Side-chain edits in a minibinder against a Myxococcia polyhydroxyalkanoic acid system protein

The target is a polyhydroxyalkanoic acid system protein from Myxococcia, or possibly one domain of it.

Target sequence: MAEISMRRSHGFDDPIAVRSRIEGLADKVADRLGGEWHWEGDAAVCETRGAEARVAYDAEVIRIDVSLPLMLRPLKGKLESKIDEYYERYFGQG

Starting binder sequence: DNNITIPDLRKYKPQWAKEFEEMPSNEDVLSGAQLLHMALVFVFDLEPNKRVDELLNEIGEAVEKGKSKKEVMKIVREHLNVLIGVVEKKMQ

Folding the sequences together gives this model.
Amino acid sequence: MAEISMRRSHGFDDPIAVRSRIEGLADKVADRLGGEWHWEGDAAVCETRGAEARVAYDAEVIRIDVSLPLMLRPLKGKLESKIDEYYERYFGQG
Amino acid sequence: DNNITIPDLRKYKPQWAKEFEEMPSNEDVLSGAQLLHMALVFVFDLEPNKRVDELLNEIGEAVEKGKSKKEVMKIVREHLNVLIGVVEKKMQ
Repeated sequence: MAEISMRRSHGFDDPIAVRSRIEGLADKVADRLGGEWHWEGDAAVCETRGAEARVAYDAEVIRIDVSLPLMLRPLKGKLESKIDEYYERYFGQG
Repeated sequence: DNNITIPDLRKYKPQWAKEFEEMPSNEDVLSGAQLLHMALVFVFDLEPNKRVDELLNEIGEAVEKGKSKKEVMKIVREHLNVLIGVVEKKMQ
């Protein structure tokens, strides 16, 4: 398995705003990867075809963890860059 | 770095084909082909492509019909080749 692990300060005081933005991000990513997502506590989780993405939050940070099948290893850097691009799109007021 | 380039995609084509051939079932091959397809679309912001989509559907149909690994892999190789070509055109 290949793993991506990203941590970012989000800069929002309102947890409802953070949660809503995670929902937007998760909807977009799941739609692009052909999967579905659900909440597990404070983490949005998407599993599809052997890949798993997990977006969790607390008062200060967003944690993004992605597990990939080994065949996607050559794309790890590009996937990480693309996930960062989507993060900035949905959280980038900071 | 961790970024992949267009020349790197061509270098990975035979490796991906080998990985598909080594999968224990044609159902696994289909699932992997679908995942690789969606990952490349996501990474490179690919627009819908009729030929690529038709080839992916052909893989699914061949698997559903119980075709041999050799027959499925023929379609998988063509799908991968055309899909990489789409990425190359996007990156020109």

All structures and binding outcomes described here are computational predictions, and none has been measured.

Trial 1. F42->V/V43->M edits neighbors in the binder's second helix, where F42 rests against target R32, L79, K82 and Y86, and V43 against target K78 and L79. The variant shows greatly reduced predicted binding. V42 keeps R32 and K82 but loses L79 and Y86, while M43 adds target L75. Elsewhere, binder M38 loses target L33. Valine is probably too small to fill the ring's place, although M43 may share the blame.

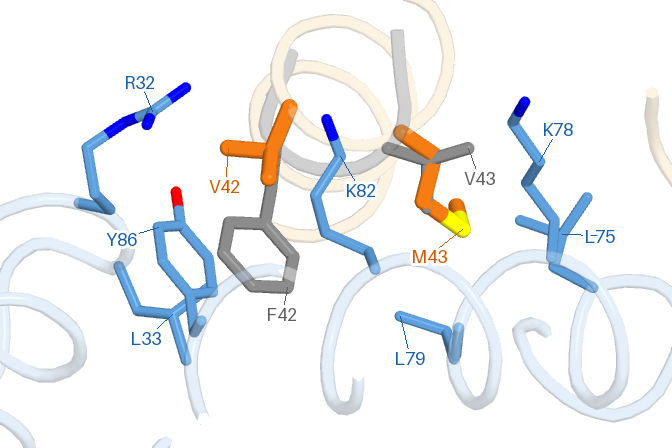
F42->V/V43->M, with old side chains in gray, new ones in orange and target residues, including R32, L79, K82 and Y86, in blue. Each close-up shows one of several predicted models, with close polar atoms joined by dashes; the text counts only contacts that most of the models share.

Trial 2. Q34->M/L35->Y alters the same helix, where Q34 hydrogen-bonds to target R49 and L35 lies against target R49, P69 and L72. Introduced into the starting binder, the pair is a large setback for predicted binding. M34 only grazes R49. Y35 keeps P69 and hydrogen-bonds to the backbone of target G50, but leaves R49 and L72. The weakened hold on R49 and a poor fit for the bulky ring are both plausible causes.

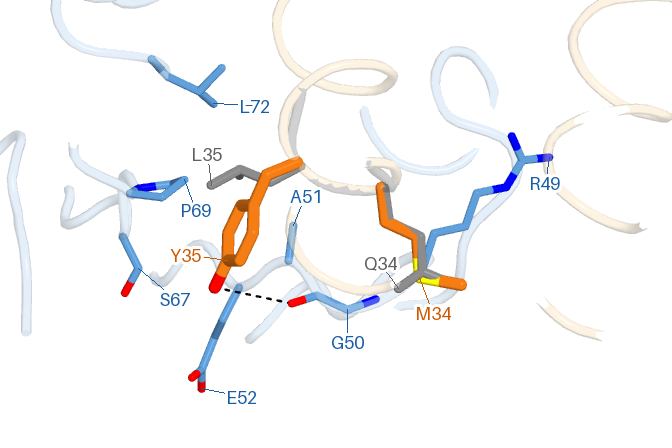
Q34->M/L35->Y near target R49, G50, P69 and L72, with the old binder superposed on the new pose.

Trial 3. N3->K/D45->M changes two binder loop residues. N3 brushes target G77 and K78, while D45 forms a salt bridge with target K82 and sits near the like charge of target E85. For this variant, predicted binding is far lower. No reliable pose emerges, so new contacts cannot be assigned. Methionine cannot keep the salt bridge, and an added lysine near K78 may be repelled, but neither explanation is tested alone.

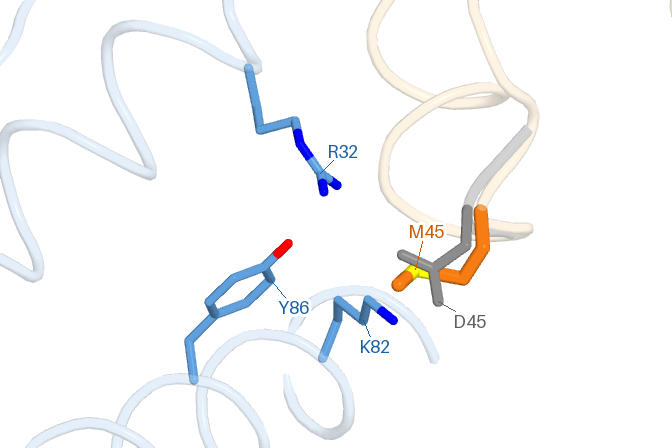
D45->M near target R32, K82 and Y86, with the variant superposed on the earlier design's pose.

Trial 4. W16->I/Q34->D replaces the partner of target R49 at binder position 34, along with W16 in the first helix, which covers target M71 and P74 and hydrogen-bonds to the M71 backbone. The variant shows reduced binding in the model. D34 forms a salt bridge with R49, but I16 hardly reaches M71. Isoleucine has neither the broad face nor the NH donor of an indole, and that loss likely outweighs any benefit from the new charge pair.

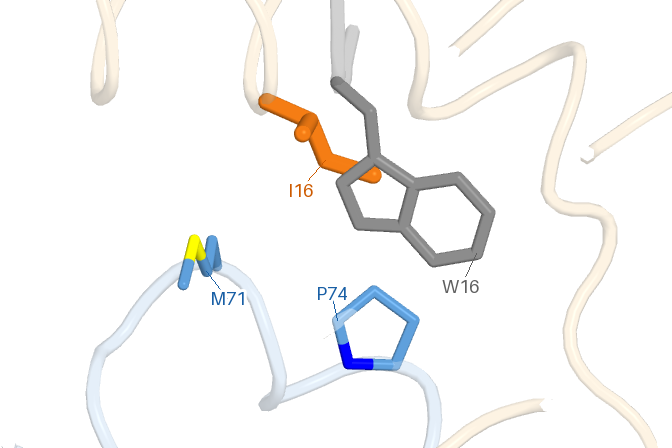
W16->I beside target M71 and P74.

Trial 5. L36->R/F42->Y changes binder L36, at the fringe of target M71, L72 and L75, and adds a hydroxyl to the ring that meets target R32, L79, K82 and Y86. The combination is predicted to be a severe setback for binding. The model cannot place this variant with confidence. A charged arginine beside a hydrophobic patch is a likely liability, though the tyrosine may also contribute.

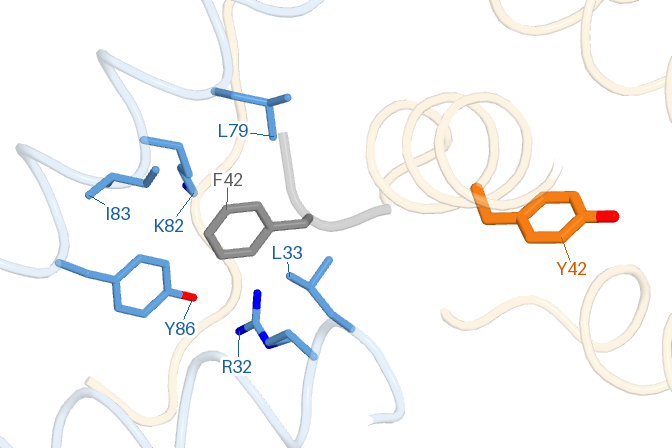
F42->Y near target R32, L79, K82 and Y86, with the variant superposed on the earlier design's pose.

Trial 6. Y12->H/E19->L edits the binder's first helix, where Y12 touches target P74 and E19 touches target M71. For this pair, computed binding is about steady, and the starting design remains the current lead. H12 preserves the P74 contact, and L19 reaches target L70 as well as M71. Both positions appear to have some latitude, with no evident reward for the added hydrophobic contact.

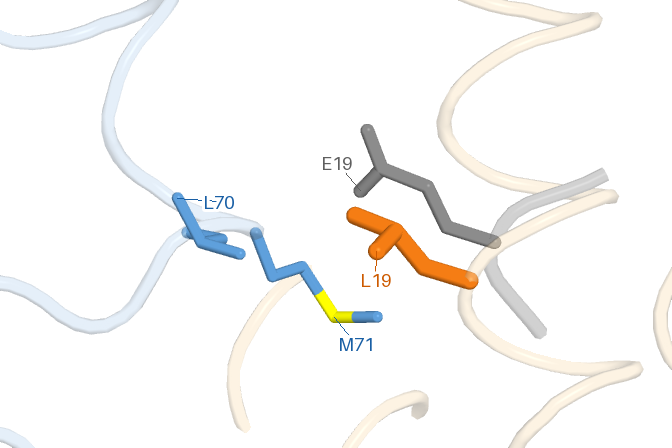
E19->L beside target L70 and M71.

Trial 7. N2->K/F42->Y pairs the tyrosine edit with a change to binder N2, which skims target P74, K76 and G77. The variant shows reduced predicted binding. K2 makes no lasting target contact, and Y42 keeps target R32, K82 and Y86 but loses the L79 contact that phenylalanine makes. The hydroxyl may shift the ring away from that leucine, or K2 may be unwelcome near the target's lysines. The milder decline than in trial 5 suggests that R36 adds to the damage there.

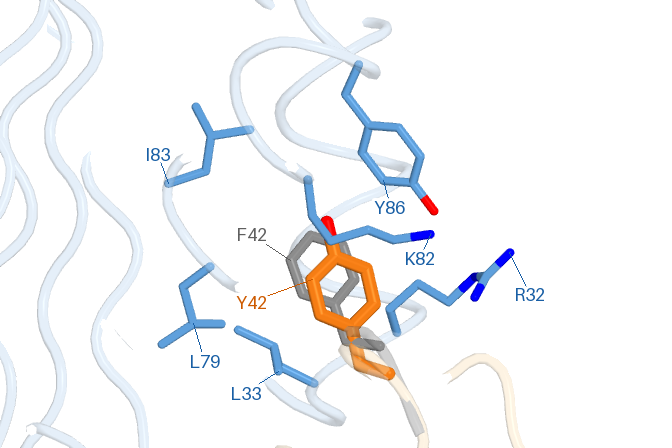
F42->Y among target R32, L79, K82 and Y86.

Trial 8. D1->S/F20->L changes the binder's first residue, which has no stable target contact, and F20 in the first helix, which leans on target M71. The pair is an improvement for predicted binding and is carried forward in the current lead. S1 remains free of the target, and L20 keeps M71. In the second helix, binder L35 gains target A51 and binder L36 settles against target L72. The smaller leucine may let the binder seat more closely, but the edited residues' own contacts do not explain the gain.

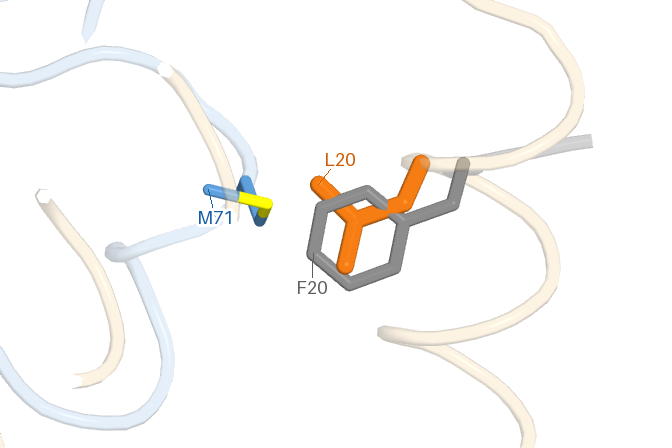
F20->L beside target M71.

Trial 9. M38->D/F42->W edits the second helix of the current lead, where M38 touches target L33 and F42 touches target L79, K82 and Y86. For this variant, predicted binding is higher, and both edits join the current lead. D38 trades L33 for a salt bridge with target R49. W42 keeps the old ring's partners and adds target R32 and I83. Binder L36 moves from target L72 to M71, and binder W16 and L35 lose target P74 and A51, respectively. The larger indole probably fills its site better while the acid complements R49, but their shares cannot be separated.

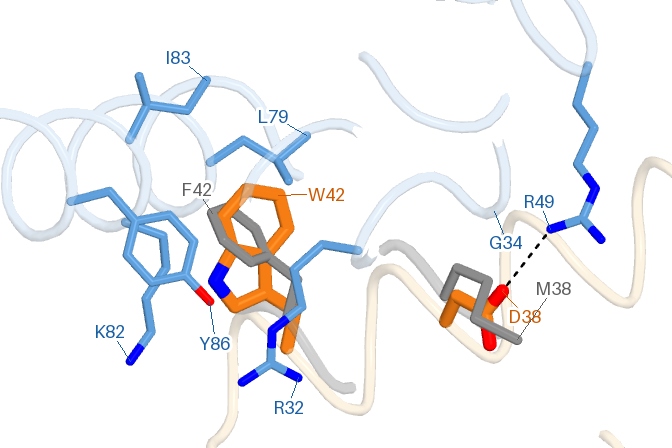
M38->D/F42->W with target R32, R49, L79, K82, I83 and Y86.

Trial 10. L35->Q/L40->Y replaces two leucines of the binder's second helix, L35 against target R49, P69 and L72, and L40 against target L75. The variant shows sharply reduced binding in the prediction. Q35 hydrogen-bonds to the backbone of target T48 and R49 but loses P69, and Y40 stays on L75. Binder N2 and I4 also slip off target G77 and K78, respectively. The new hydrogen bonds seem a poor substitute for nonpolar packing, and the larger Y40 may disturb the binder's N-terminal loop.

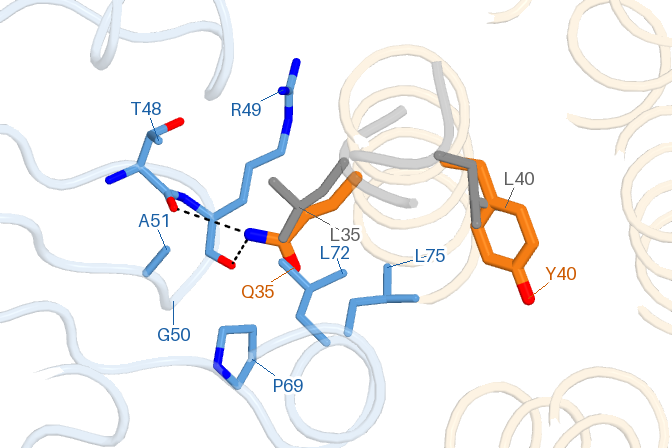
L35->Q/L40->Y with target T48, R49, P69, L72 and L75.

Trial 11. W42->E/F44->W exchanges the binder indole lying among target R32, L79, K82, I83 and Y86, and enlarges binder F44, which contacts target K78. Introduced into the current lead, the pair is a major setback for modelled binding. E42 forms a salt bridge with R32 and a hydrogen bond with Y86 but gives up L79 and I83. W44 adds target L75. The likely lesson is that, despite its charged rim, the site around position 42 needs its hydrophobic part covered, although W44 is not tested alone.

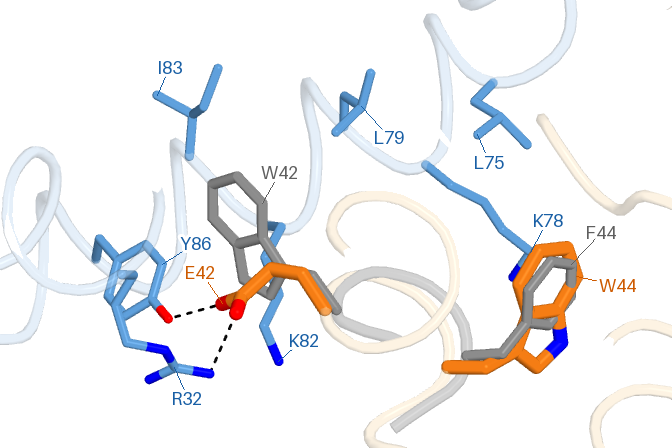
W42->E/F44->W with target R32, L75, K78, L79, I83 and Y86.

Trial 12. Q34->G/L35->I removes the binder side chain that hydrogen-bonds to target R49 and reshapes the leucine touching target R49, P69 and L72. For this pair, predicted binding is roughly steady, and the current lead stands. Binder G34 hydrogen-bonds to R49 through its backbone, and I35 keeps R49 and L72 while losing P69. The glutamine side chain thus seems dispensable, at least with binder D38 present. Position 35 appears to need a compact aliphatic group more than the P69 contact itself.

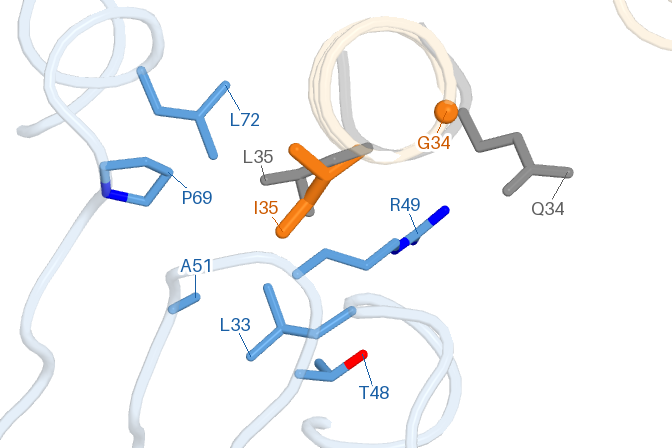
Q34->G/L35->I near target R49, P69 and L72.

Trial 13. L36->M/A39->M edits the middle of the binder's second helix, where L36 contacts target M71 and A39 contacts target L72. The variant shows essentially unchanged predicted binding and is not kept. M36 touches both M71 and L72, while M39 reaches target L33 and L79 instead of L72. This hydrophobic surface seems to accommodate flexible nonpolar chains without rewarding the extra contact.

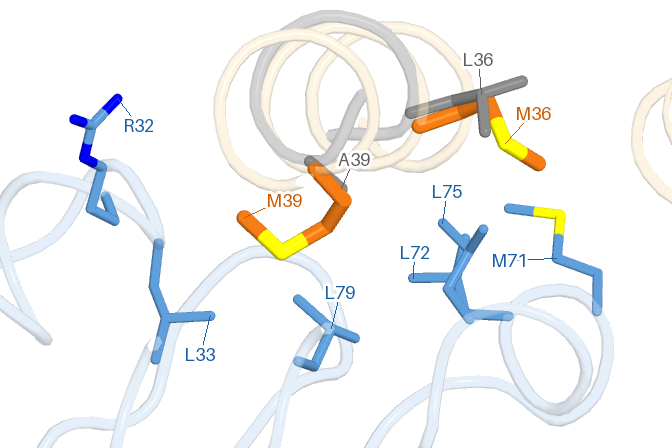
L36->M/A39->M with target L33, M71, L72 and L79.

Trial 14. L35->D/D38->Q moves an acid along the binder helix, replacing the leucine on target R49, P69 and L72 and the aspartate paired with R49. The exchange is a large setback for computed binding. D35 takes over the salt bridge but loses P69 and L72, and Q38 only skirts target R32, L33 and G34. Since R49 still has an acidic partner, the loss of nonpolar packing at position 35 is the more likely cause, in line with trials 2 and 10.

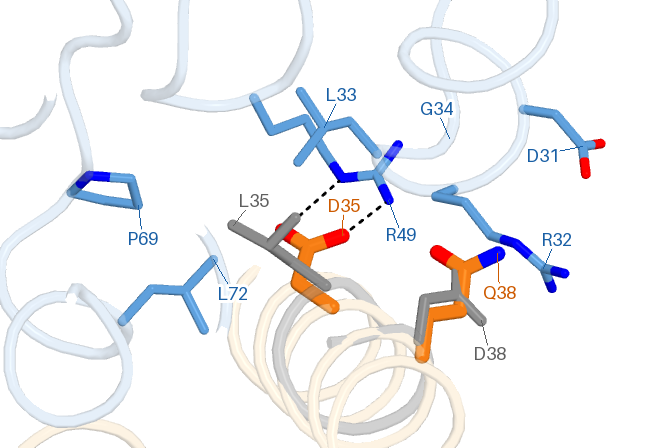
L35->D/D38->Q near target R32, L33, R49, P69 and L72.

Trial 15. S31->Q/D38->N lengthens binder S31, which scarcely reaches target R49, and neutralizes the second-helix aspartate bridging to that arginine. For this variant, predicted binding is about level, so the current lead is retained. Q31 lies against R49, N38 contacts target L33 and hydrogen-bonds to its backbone, and binder L35 also gains L33. The salt bridge therefore looks replaceable, perhaps because these new contacts compensate.

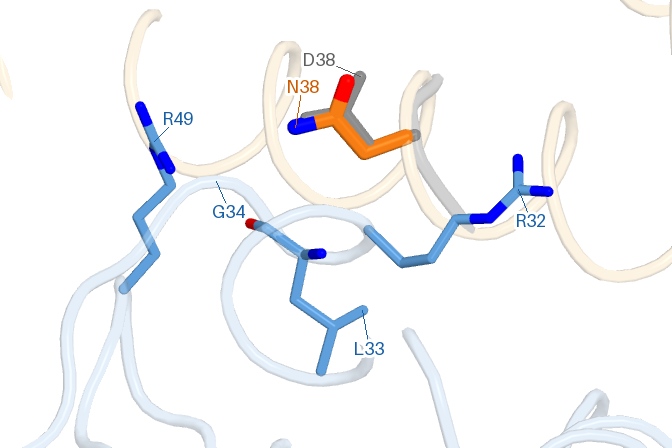
D38->N near target R32, L33, G34 and R49.

Trial 16. Y12->I/W42->D replaces two binder aromatics, Y12 on target P74 and W42 among target R32, L79, K82, I83 and Y86. The variant shows greatly reduced predicted binding. I12 keeps P74. D42 forms a salt bridge with R32 and a hydrogen bond with Y86 but leaves L79 and I83 uncovered. The resemblance to trial 11 points to the missing indole as the probable main cause.

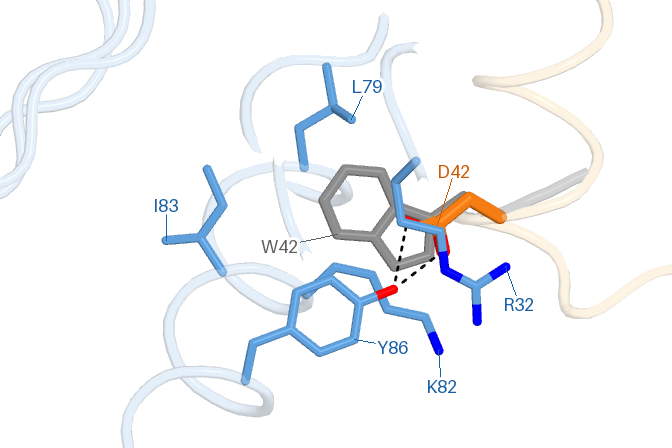
W42->D with target R32, L79, K82, I83 and Y86.

The best design overall comes from trial 9 and carries D1->S/F20->L/M38->D/F42->W. It is predicted to bind far better than the starting design, with a confidently modelled interface.

Final binder sequence: SNNITIPDLRKYKPQWAKELEEMPSNEDVLSGAQLLHDALVWVFDLEPNKRVDELLNEIGEAVEKGKSKKEVMKIVREHLNVLIGVVEKKMQ

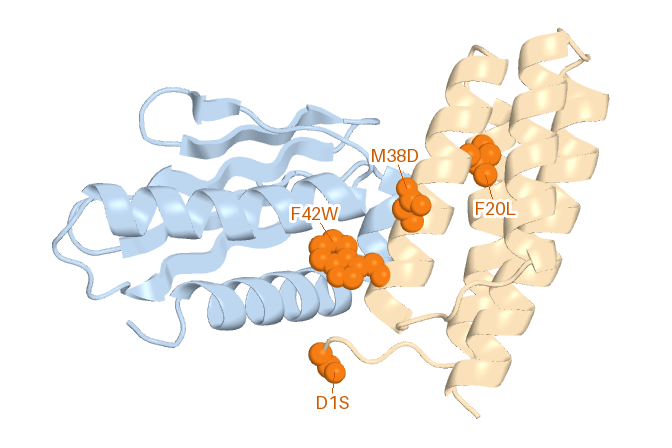
The final complex, with the target in pale blue, the binder in pale orange and side chains that differ from the start as orange spheres.

For this target, the predictions favor nonpolar coverage of the helical surface from M71 to Y86, with polar partners at its edges. Binder position 42 does best with a large aromatic, tryptophan among those tried, spanning target L79 and I83 between R32, K82 and Y86. Position 35 favors leucine or isoleucine against target R49 and L72. Binder W16, which hydrogen-bonds to the backbone of target M71, appears worth keeping, with leucine at position 20 and leucine or methionine at 36 on the same methionine. Binder L40, V43 and F44 cover target L75, K78 and L79, and every variant that enlarges one of them fares far worse, though always alongside another edit.

At the edges, the models favor keeping binder D45 opposite target K82 and offering target R49 a polar partner, whether D38, Q34 or a backbone carbonyl. Binder positions 12, 19, 31 and 39 tolerate some change. The predictions disfavor valine, acids and possibly tyrosine at 42, polar or bulky residues at 35, arginine at 36, and perhaps lysine near the binder's N terminus. Above all, they disfavor giving up hydrophobic packing at 35 or 42 to gain a salt bridge or hydrogen bond.